The target is the ribosomal silencing factor RsfS from a Nitrospinota bacterium: MKKDFTPDQKKQIYACYHALMDKKAEEVLVLDLRGISSVADFFVICHGGSQRQVQAISDNVEQAFRSGGVKDYRVEGRETGTWVLMDFHDIVVHVFYHTARAFYALENLWSDARTLEGREIQAWG

The starting binder is a nanobody, numbered sequentially along its chain: QVQLQESGGGLVQPGGSLRLSCTASESVDLVLGSGWYRQISGKERELVARISGDGSSTDYSDSVKGRFTITRDNTKNTVYLQMNSLKRGDTAVYYCNALFYYNRRLQNIWGQGTQVTVSS

Structure prediction before any mutation:
């Protein structure tokens, strides 16, 4: 059995995923980095089809984490909408414009990390 | 704090070559991407070349494609720009940029710049 999720992890990941789907984020990827990287516990990677959509996705995700009580987080790149990085401590969310996602290919840095399925995440809600 | 130091600039004749180096002052946790930009006098800073954190993607401006090559050496915390077949139009201040995590904090850092002058 791979690592279990705590109730708090389930709540945060679900809220994040719901916020992404609400704004129609594309190709949502949730990577479990626990035991693999010290940078974060989870990476969430997705993209939008326009810079305005990237900003809208990012705003909605940020509100979801704020409503969940997360404080002192950092946001980079919001004004350009090309790559918005939101560091919520244990979870880092990357919302790309689709061409930037293809270039940086962050998921390749963690090619052997477990990915969480959307159906699994939705069942936590 | 991590700093980026460029070196390798200088004066060179048209058709010549230079190799720019950009070295981080400390080892970082994770490199997300690096790039070289240049500012020609009186113009906006423009992309020259960039490389993804794992080195799998490179991107070049049309004006340097086929003449310049970006590479990285993670053992030396260094990104290189090999500049061949230099033209007078390549004269500029060249800046290194890197996006990385250090002590779990995202940093977007620029070097101070190095002058490249192509003149006979």
């Amino acid at each position: 059995m791979k690592k279990d999720f705590t109730p708090d992890q389930k709540k945060q990941i679900y809220a994040c995923y719901h916020a992404l789907m609400d704004k129609k984020a594309e190709e949502v990827l949730v990577l479990d980095l626990r035991g693999i990287s010290s940078v974060a516990d989870f990476f969430v990677i997705c993209h939008g089809g326009s810079q305005r959509q990237v900003q809208a996705i990012s705003d909605n995700v940020e509100q979801a984490f704020r409503s969940g009580g997360v404080k002192d987080y950092r946001v980079e790149g919001r004004e350009t909408g090309t790559w918005v990085l939101m560091d919520f401590h244990d979870i880092v969310v990357h919302v790309f414009y689709h061409t930037a996602r293809a270039f940086y290919a962050l998921e390749n840095l963690w090619s052997d990390a477990r990915t969480l399925e959307g159906r699994e995440i939705q069942a936590w809600g | 704090q991590v700093q980026l130091q460029e070196s390798g600039g200088g004066l060179v004749q048209p058709g010549g070559s230079l190799r720019l180096s950009c070295t981080a002052s400390e080892s970082v946790d994770l490199v997300l991407g690096s790039g070289w930009y240049r500012q020609i006098s009186g113009k906006e800073r423009e992309l020259v070349a960039r490389i993804s954190g794992d080195g799998s993607s490179t991107d070049y401006s049309d004006s340097v494609k086929g003449r310049f090559t970006i590479t990285r050496d993670n053992t030396k915390n260094t990104v290189y720009l090999q500049m061949n077949s230099l033209k007078r139009g390549d004269t500029a201040v060249y800046y290194c940029n890197a996006l990385f995590y250090y002590n779990r904090r995202l940093q977007n850092i620029w070097g101070q710049g190095t002058q490249v002058t192509v003149s006979s």

The site combines target strand residues, including E76, W83 and L85, with a helical stretch bearing F103, Y104 and L109 and loop residues V39 and W110. The binder's CDR2 lies against the helical stretch, while CDR1 and CDR3 reach W83 and V39. All structures and binding outcomes here are computed predictions, not measurements. Each variant is compared with the baseline, the best design so far.

The first variant combines L to F at position 32, S to A at 52 and L to K at 99, and is predicted to be less sticky toward the target. In CDR1, F32 keeps target W83 and adds target L106. However, A52 largely withdraws from target F103 and Y104, and binder S57 loses its hydrogen bond. K99 sets a charge against target W83, where leucine may fit more comfortably. The starting design remains the baseline.

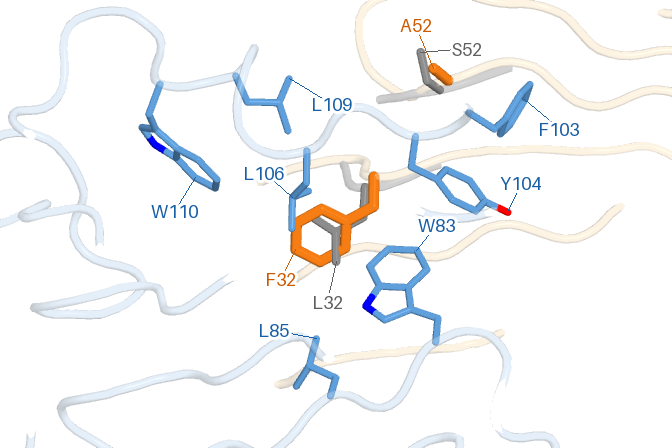
Mutations at 32 (L to F) and 52 (S to A) near target W83, F103 and Y104, with old side chains gray, new ones orange and target residues blue. Here and below, any dashes link polar atoms that lie close in one sampled model; the text counts only contacts that most of the models share.

Pairing L to F at position 32 with S to N at 57 improves predicted binding. The phenylalanine extends from target W83 to L85 and L106, plausibly filling this hydrophobic patch better than leucine. In CDR2, N57 retains the serine's hydrogen bond to the target F103 backbone and also reaches that of A102. Either mutation could drive the gain, and both enter the baseline.

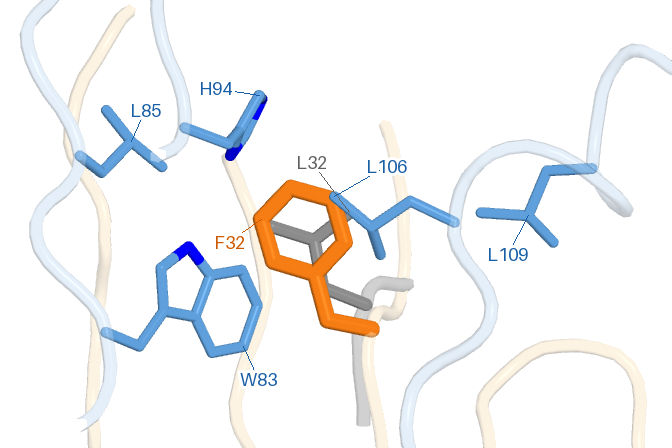
L to F at position 32, with target W83, L85 and L106.

With R to L at position 50 and D to S at 59, the binder is expected to bind far less tightly than the baseline. Both new CDR2 residues touch target F103, but binder S52 loses that contact and binder R104 loses a hydrogen bond to target H89. Arginine's long side chain may support the fit in a way that leucine cannot.

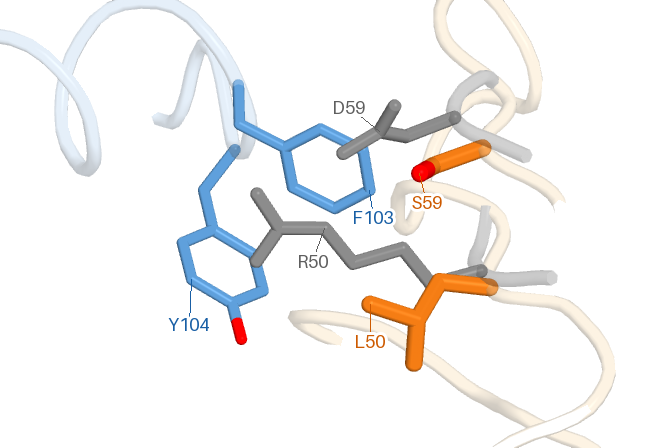
R to L at position 50 and D to S at 59, beside target F103 and Y104.

In CDR3, R to Y at position 105 and L to G at 106 make the modelled binder much less sticky, and no reliable pose emerges. Binder R105 lay against target R74 despite their like charges, and binder L106 rested on target E76 and L85. Glycine removes that packing and may loosen the loop, outweighing any relief of repulsion.

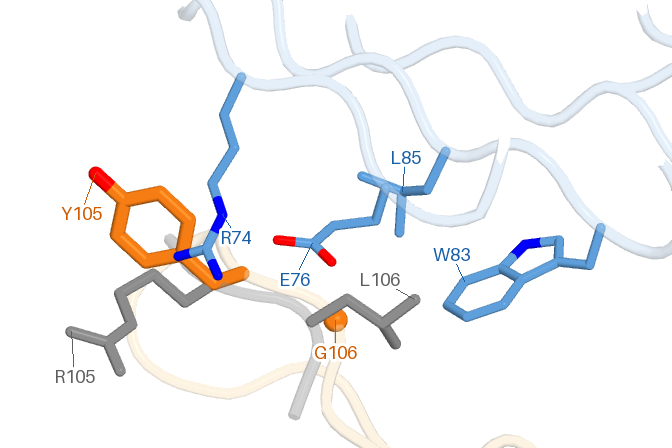
R to Y at position 105 and L to G at 106, with target R74, E76 and L85.

Changing S to W at position 52 and R to K at 104 sharply weakens predicted binding, leaving the complex's arrangement uncertain. Tryptophan may be too large for the serine's place against target F103. Binder R104 formed a salt bridge with target D87 and a hydrogen bond to H89, a geometry that lysine may fail to reproduce despite keeping the charge.

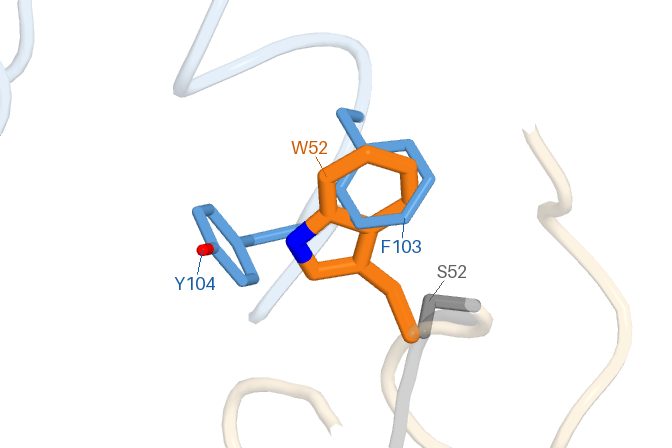
S to W at position 52, laid onto the baseline pose near target F103 and Y104.

The variant with N to S at position 57 and L to E at 106 is predicted to bind less tightly. Serine gives up the hydrogen bond to the target A102 backbone. Glutamate abandons the leucine's packing on target E76 and L85 and brings a negative charge close to E76, so both mutations have a plausible cost.

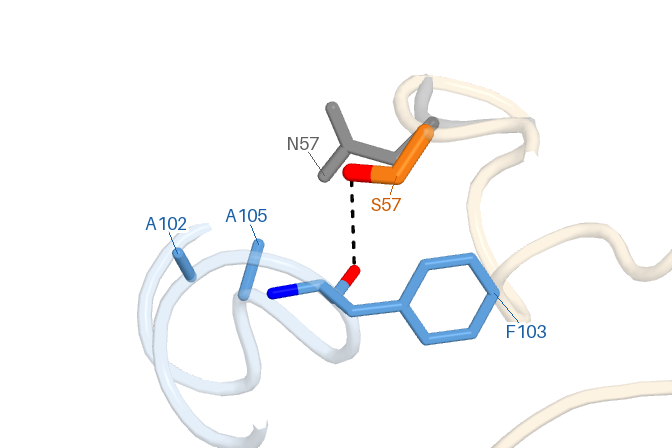
N to S at position 57, with target A102 and F103.

Together, R to K at position 50 and D to T at 59 lower the expected stickiness. Lysine still lies against target F103, and threonine only grazes it, as aspartate did. These nearly unchanged contacts do not explain the loss.

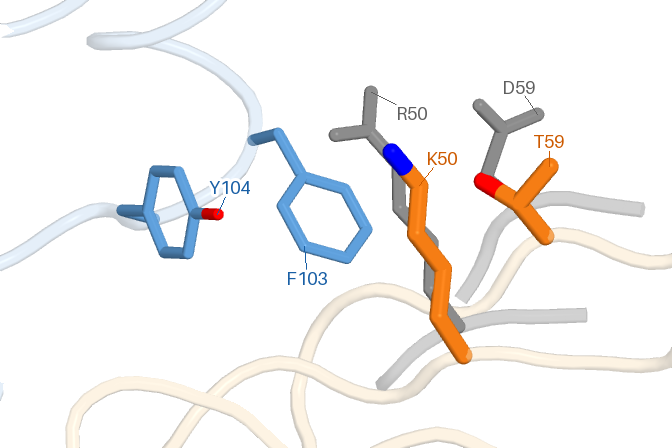
R to K at position 50 and D to T at 59, near target F103 and Y104.

Mutating D to N at position 59 and L to H at 106 greatly weakens computed binding. N59 settles against target F103. H106 keeps target L85, trades E76 for V92 and makes a backbone hydrogen bond to R74, while binder R104 loses its bond to target H89. The apparent gains may come at the price of a shifted CDR3.

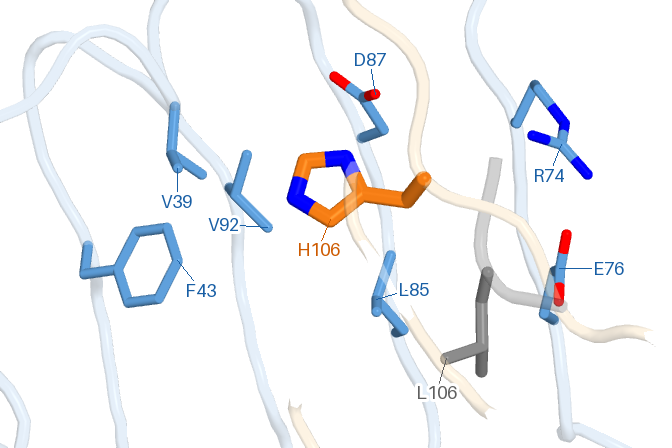
L to H at position 106, with target R74, E76, L85 and V92.

A binder carrying L to W at position 30 and N to H at 57 is predicted to bind far less tightly and cannot be placed with confidence. In CDR1, L30 nestled among target F43, L109 and W110, where tryptophan may not fit. Histidine may also miss the target backbone bonds that asparagine made.

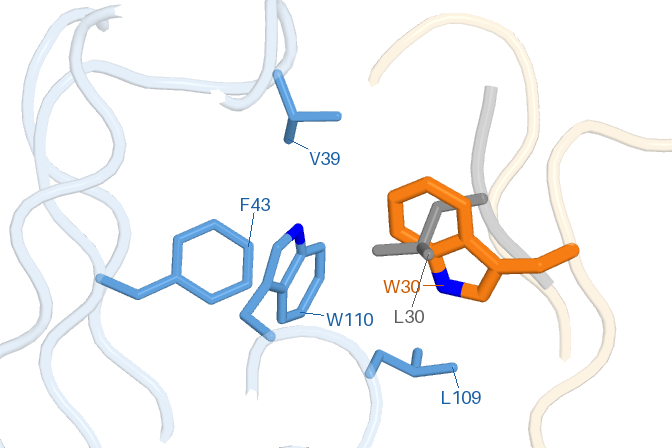
L to W at position 30, among target F43, L109 and W110.

Combining D to A at position 29, V to I at 31 and L to E at 99 renders the modelled binder stickier. The CDR1 mutations are peripheral: A29 loses a faint contact with target V39, and I31, like valine, only brushes target L109. In CDR3, E99 gives up target W83 but hydrogen bonds to target Y104, whose hydroxyl suits a carboxylate. That bond is a plausible, though not isolated, source of the gain. All three mutations carry forward.

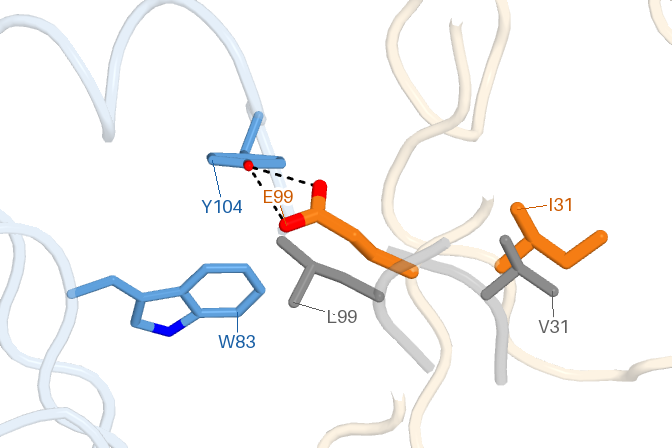
L to E at position 99 and V to I at 31, with target W83 and Y104.

Next, A to D at position 29 and Y to E at 102 improve predicted binding. The restored aspartate skims target S38, and CDR3 position 102 makes no lasting contact with either side chain. Binder L30 regains target F43 and binder F32 reaches target Y104, so the effect may be indirect. This variant becomes the baseline.

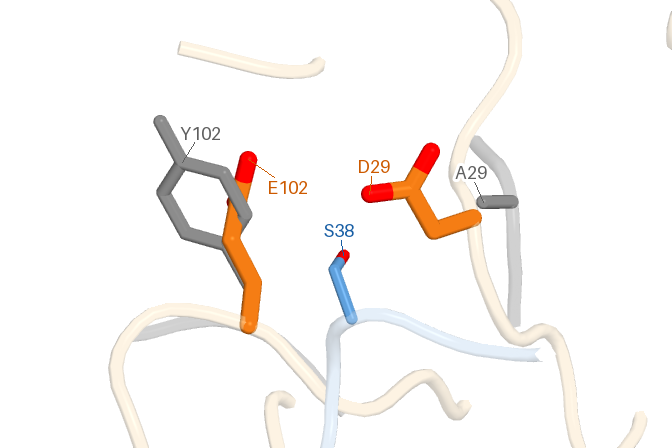
A to D at position 29 and Y to E at 102, with target S38.

With S to D at position 52 and Y to V at 101, the binder is expected to bind much less tightly, and its pose becomes uncertain. In CDR3, Y101 covered target V39 and L85 and hydrogen bonded to D87. Valine has neither the reach nor the hydroxyl for this role, and aspartate at 52 would put a charge against nonpolar target F103.

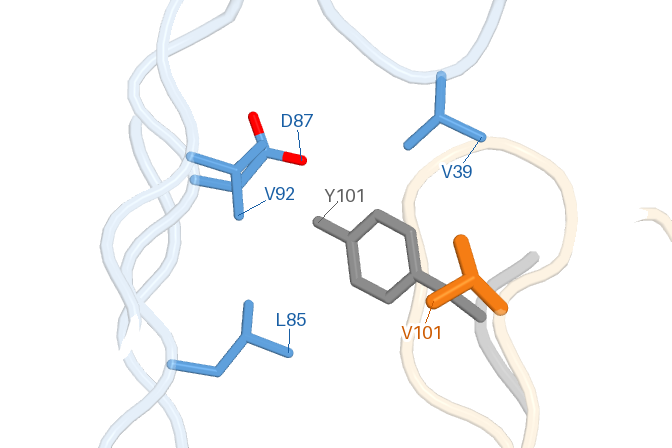
Y to V at position 101, laid onto the baseline pose with target V39, L85 and D87.

In CDR2, I to F at position 51 and D to W at 54 cause a large drop in predicted stickiness. F51 remains marginal to target F103, W54 turns a faint touch on target L109 into packing, and binder S52 gains a hydrogen bond to the F103 backbone. The contacts do not explain the loss, though the added bulk may strain the loop.

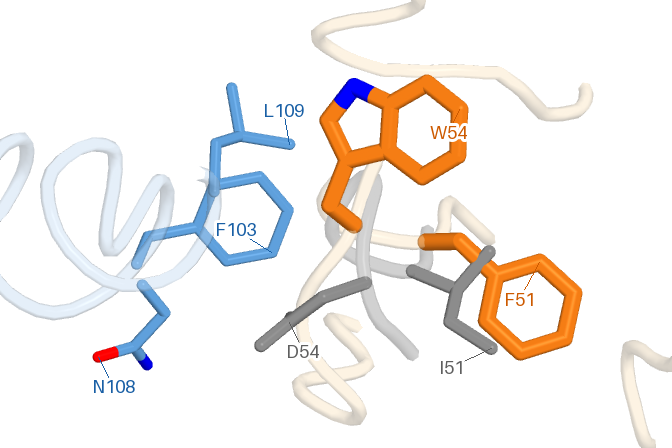
D to W at position 54 and I to F at 51, near target F103, N108 and L109.

Reverting F to L at position 32 and E to L at 99 severely weakens modelled binding. L32 retains target W83 but loses Y104, L106 and L109, while L99 exchanges the hydrogen bond to target Y104 for packing on W83. Binder R104 also loses its bonds to the target backbone. The result supports F32 and E99 as a pair without separating their contributions.

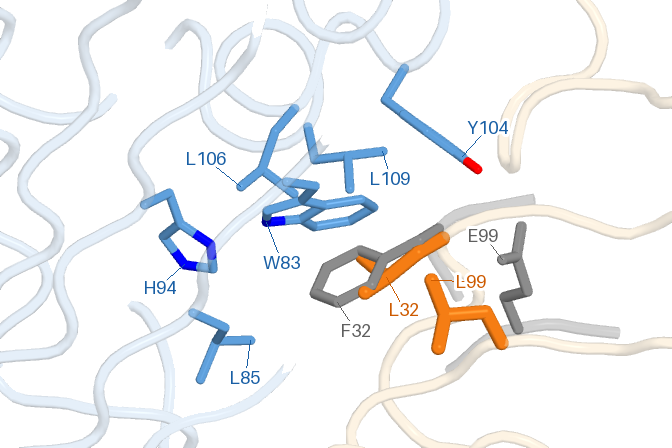
F to L at position 32 and E to L at 99, with target W83, Y104, L106 and L109.

The variant with F to G at position 32 and Y to R at 101 is predicted to bind far less tightly, with no dependable pose. Glycine would vacate the hydrophobic patch around target W83. Arginine could in principle pair with target D87, but is probably a poor substitute for an aromatic ring over V39 and L85.

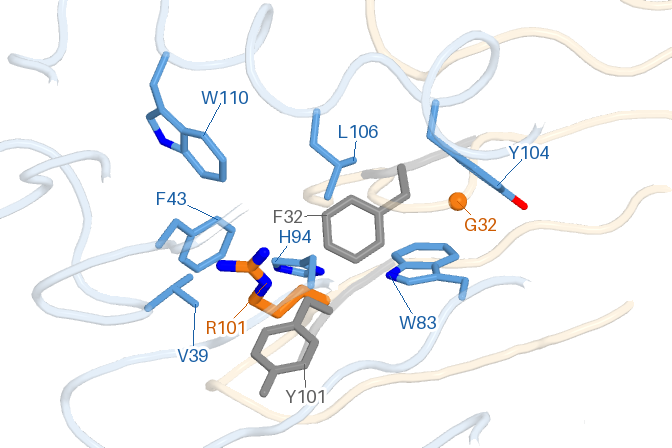
F to G at position 32 and Y to R at 101, laid onto the baseline pose near target V39, W83 and Y104.

Introducing D to S at position 54 and L to Y at 106 makes the binder stickier in the prediction. S54 sits against target N108, which aspartate only grazed, and binder S56 gains a hydrogen bond to it. Y106 loses the leucine's backbone bond to target E76 but stays against W83, perhaps profiting from contact between aromatic rings. Both mutations join the baseline.

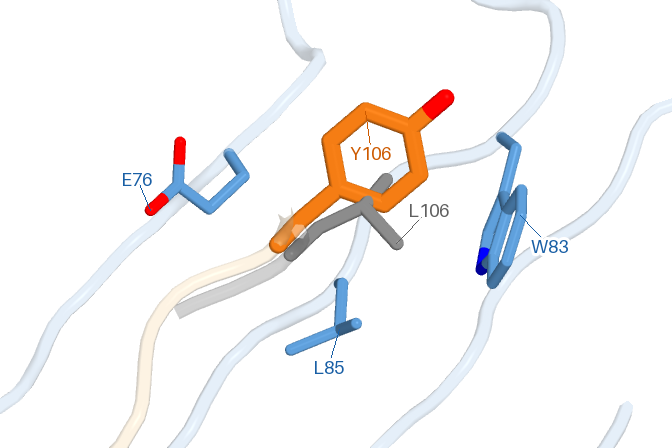
L to Y at position 106, with target E76, W83 and L85.

Changing R to F at position 50 and T to F at 58 greatly weakens predicted binding. F50 reaches target Y104 as well as F103, whereas F58 loses the threonine's faint contact with F103. Binder N57 loses its packing and hydrogen bond at target F103, and binder F32 loses target Y104. The new rings seem to displace established contacts.

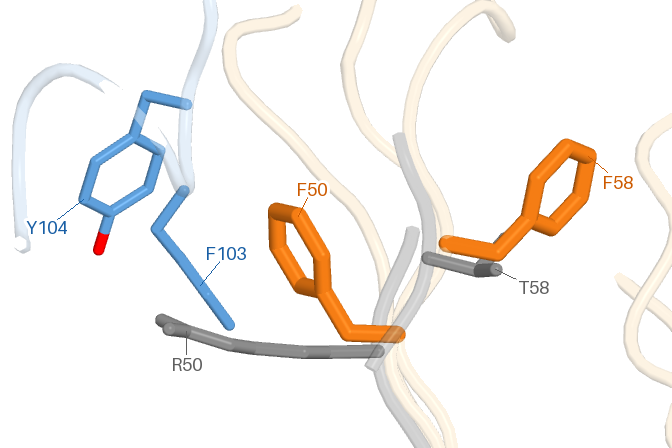
R to F at position 50 and T to F at 58, near target F103 and Y104.

With D to Q at position 29 and N to Y at 57, the binder is expected to bind less tightly. Q29 gains a hydrogen bond to target S38. Y57, however, moves onto target A105 and forfeits the bonds to the A102 and F103 backbone, which probably matter more.

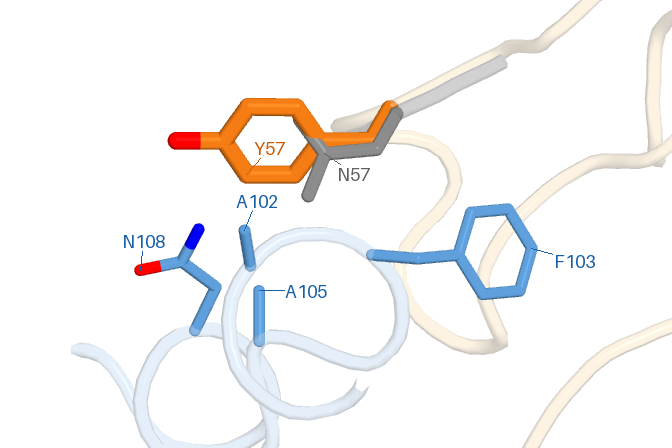
N to Y at position 57, with target A102, F103 and A105.

The best design overall is the variant that introduced S54 and Y106, which also carries I31, F32, N57, E99 and E102. Its interface is confidently modelled, and it is predicted to bind far better than the starting binder: QVQLQESGGGLVQPGGSLRLSCTASESVDLIFGSGWYRQISGKERELVARISGSGSNTDYSDSVKGRFTITRDNTKNTVYLQMNSLKRGDTAVYYCNAEFYENRRYQNIWGQGTQVTVSS

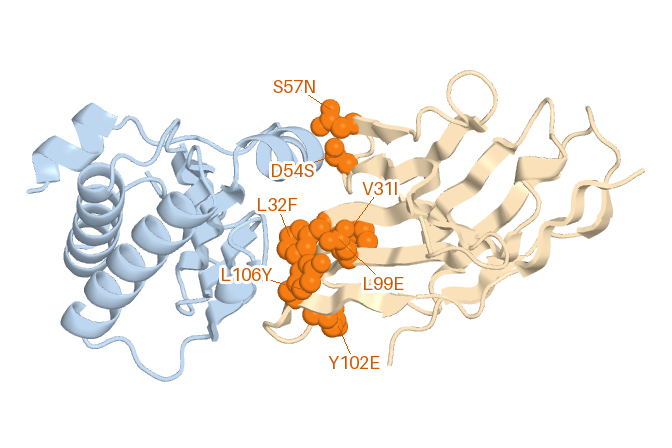
The final complex, with the target pale blue, the binder pale orange and side chains that differ from the start as orange spheres.

Because mutations were always tested in combination, the preferences at single positions are inferences. The predictions favor a hydrophobic core in CDR1, with leucine at binder position 30 against target F43, L109 and W110, and phenylalanine at 32 among target W83, L85, Y104 and L106. In CDR2 they favor arginine at 50 against target F103, asparagine at 57 to bond with the target backbone, and small serines at 52 and 54, with aspartate retained at 59. In CDR3 they favor glutamate at 99 for target Y104, tyrosine at 101 and arginine at 104 for the region around target D87, and tyrosine at 106 against target W83. They argue against tryptophan at 30, added bulk in CDR2, a negative charge near target E76, and loss of the aromatic rings at 32 and 101.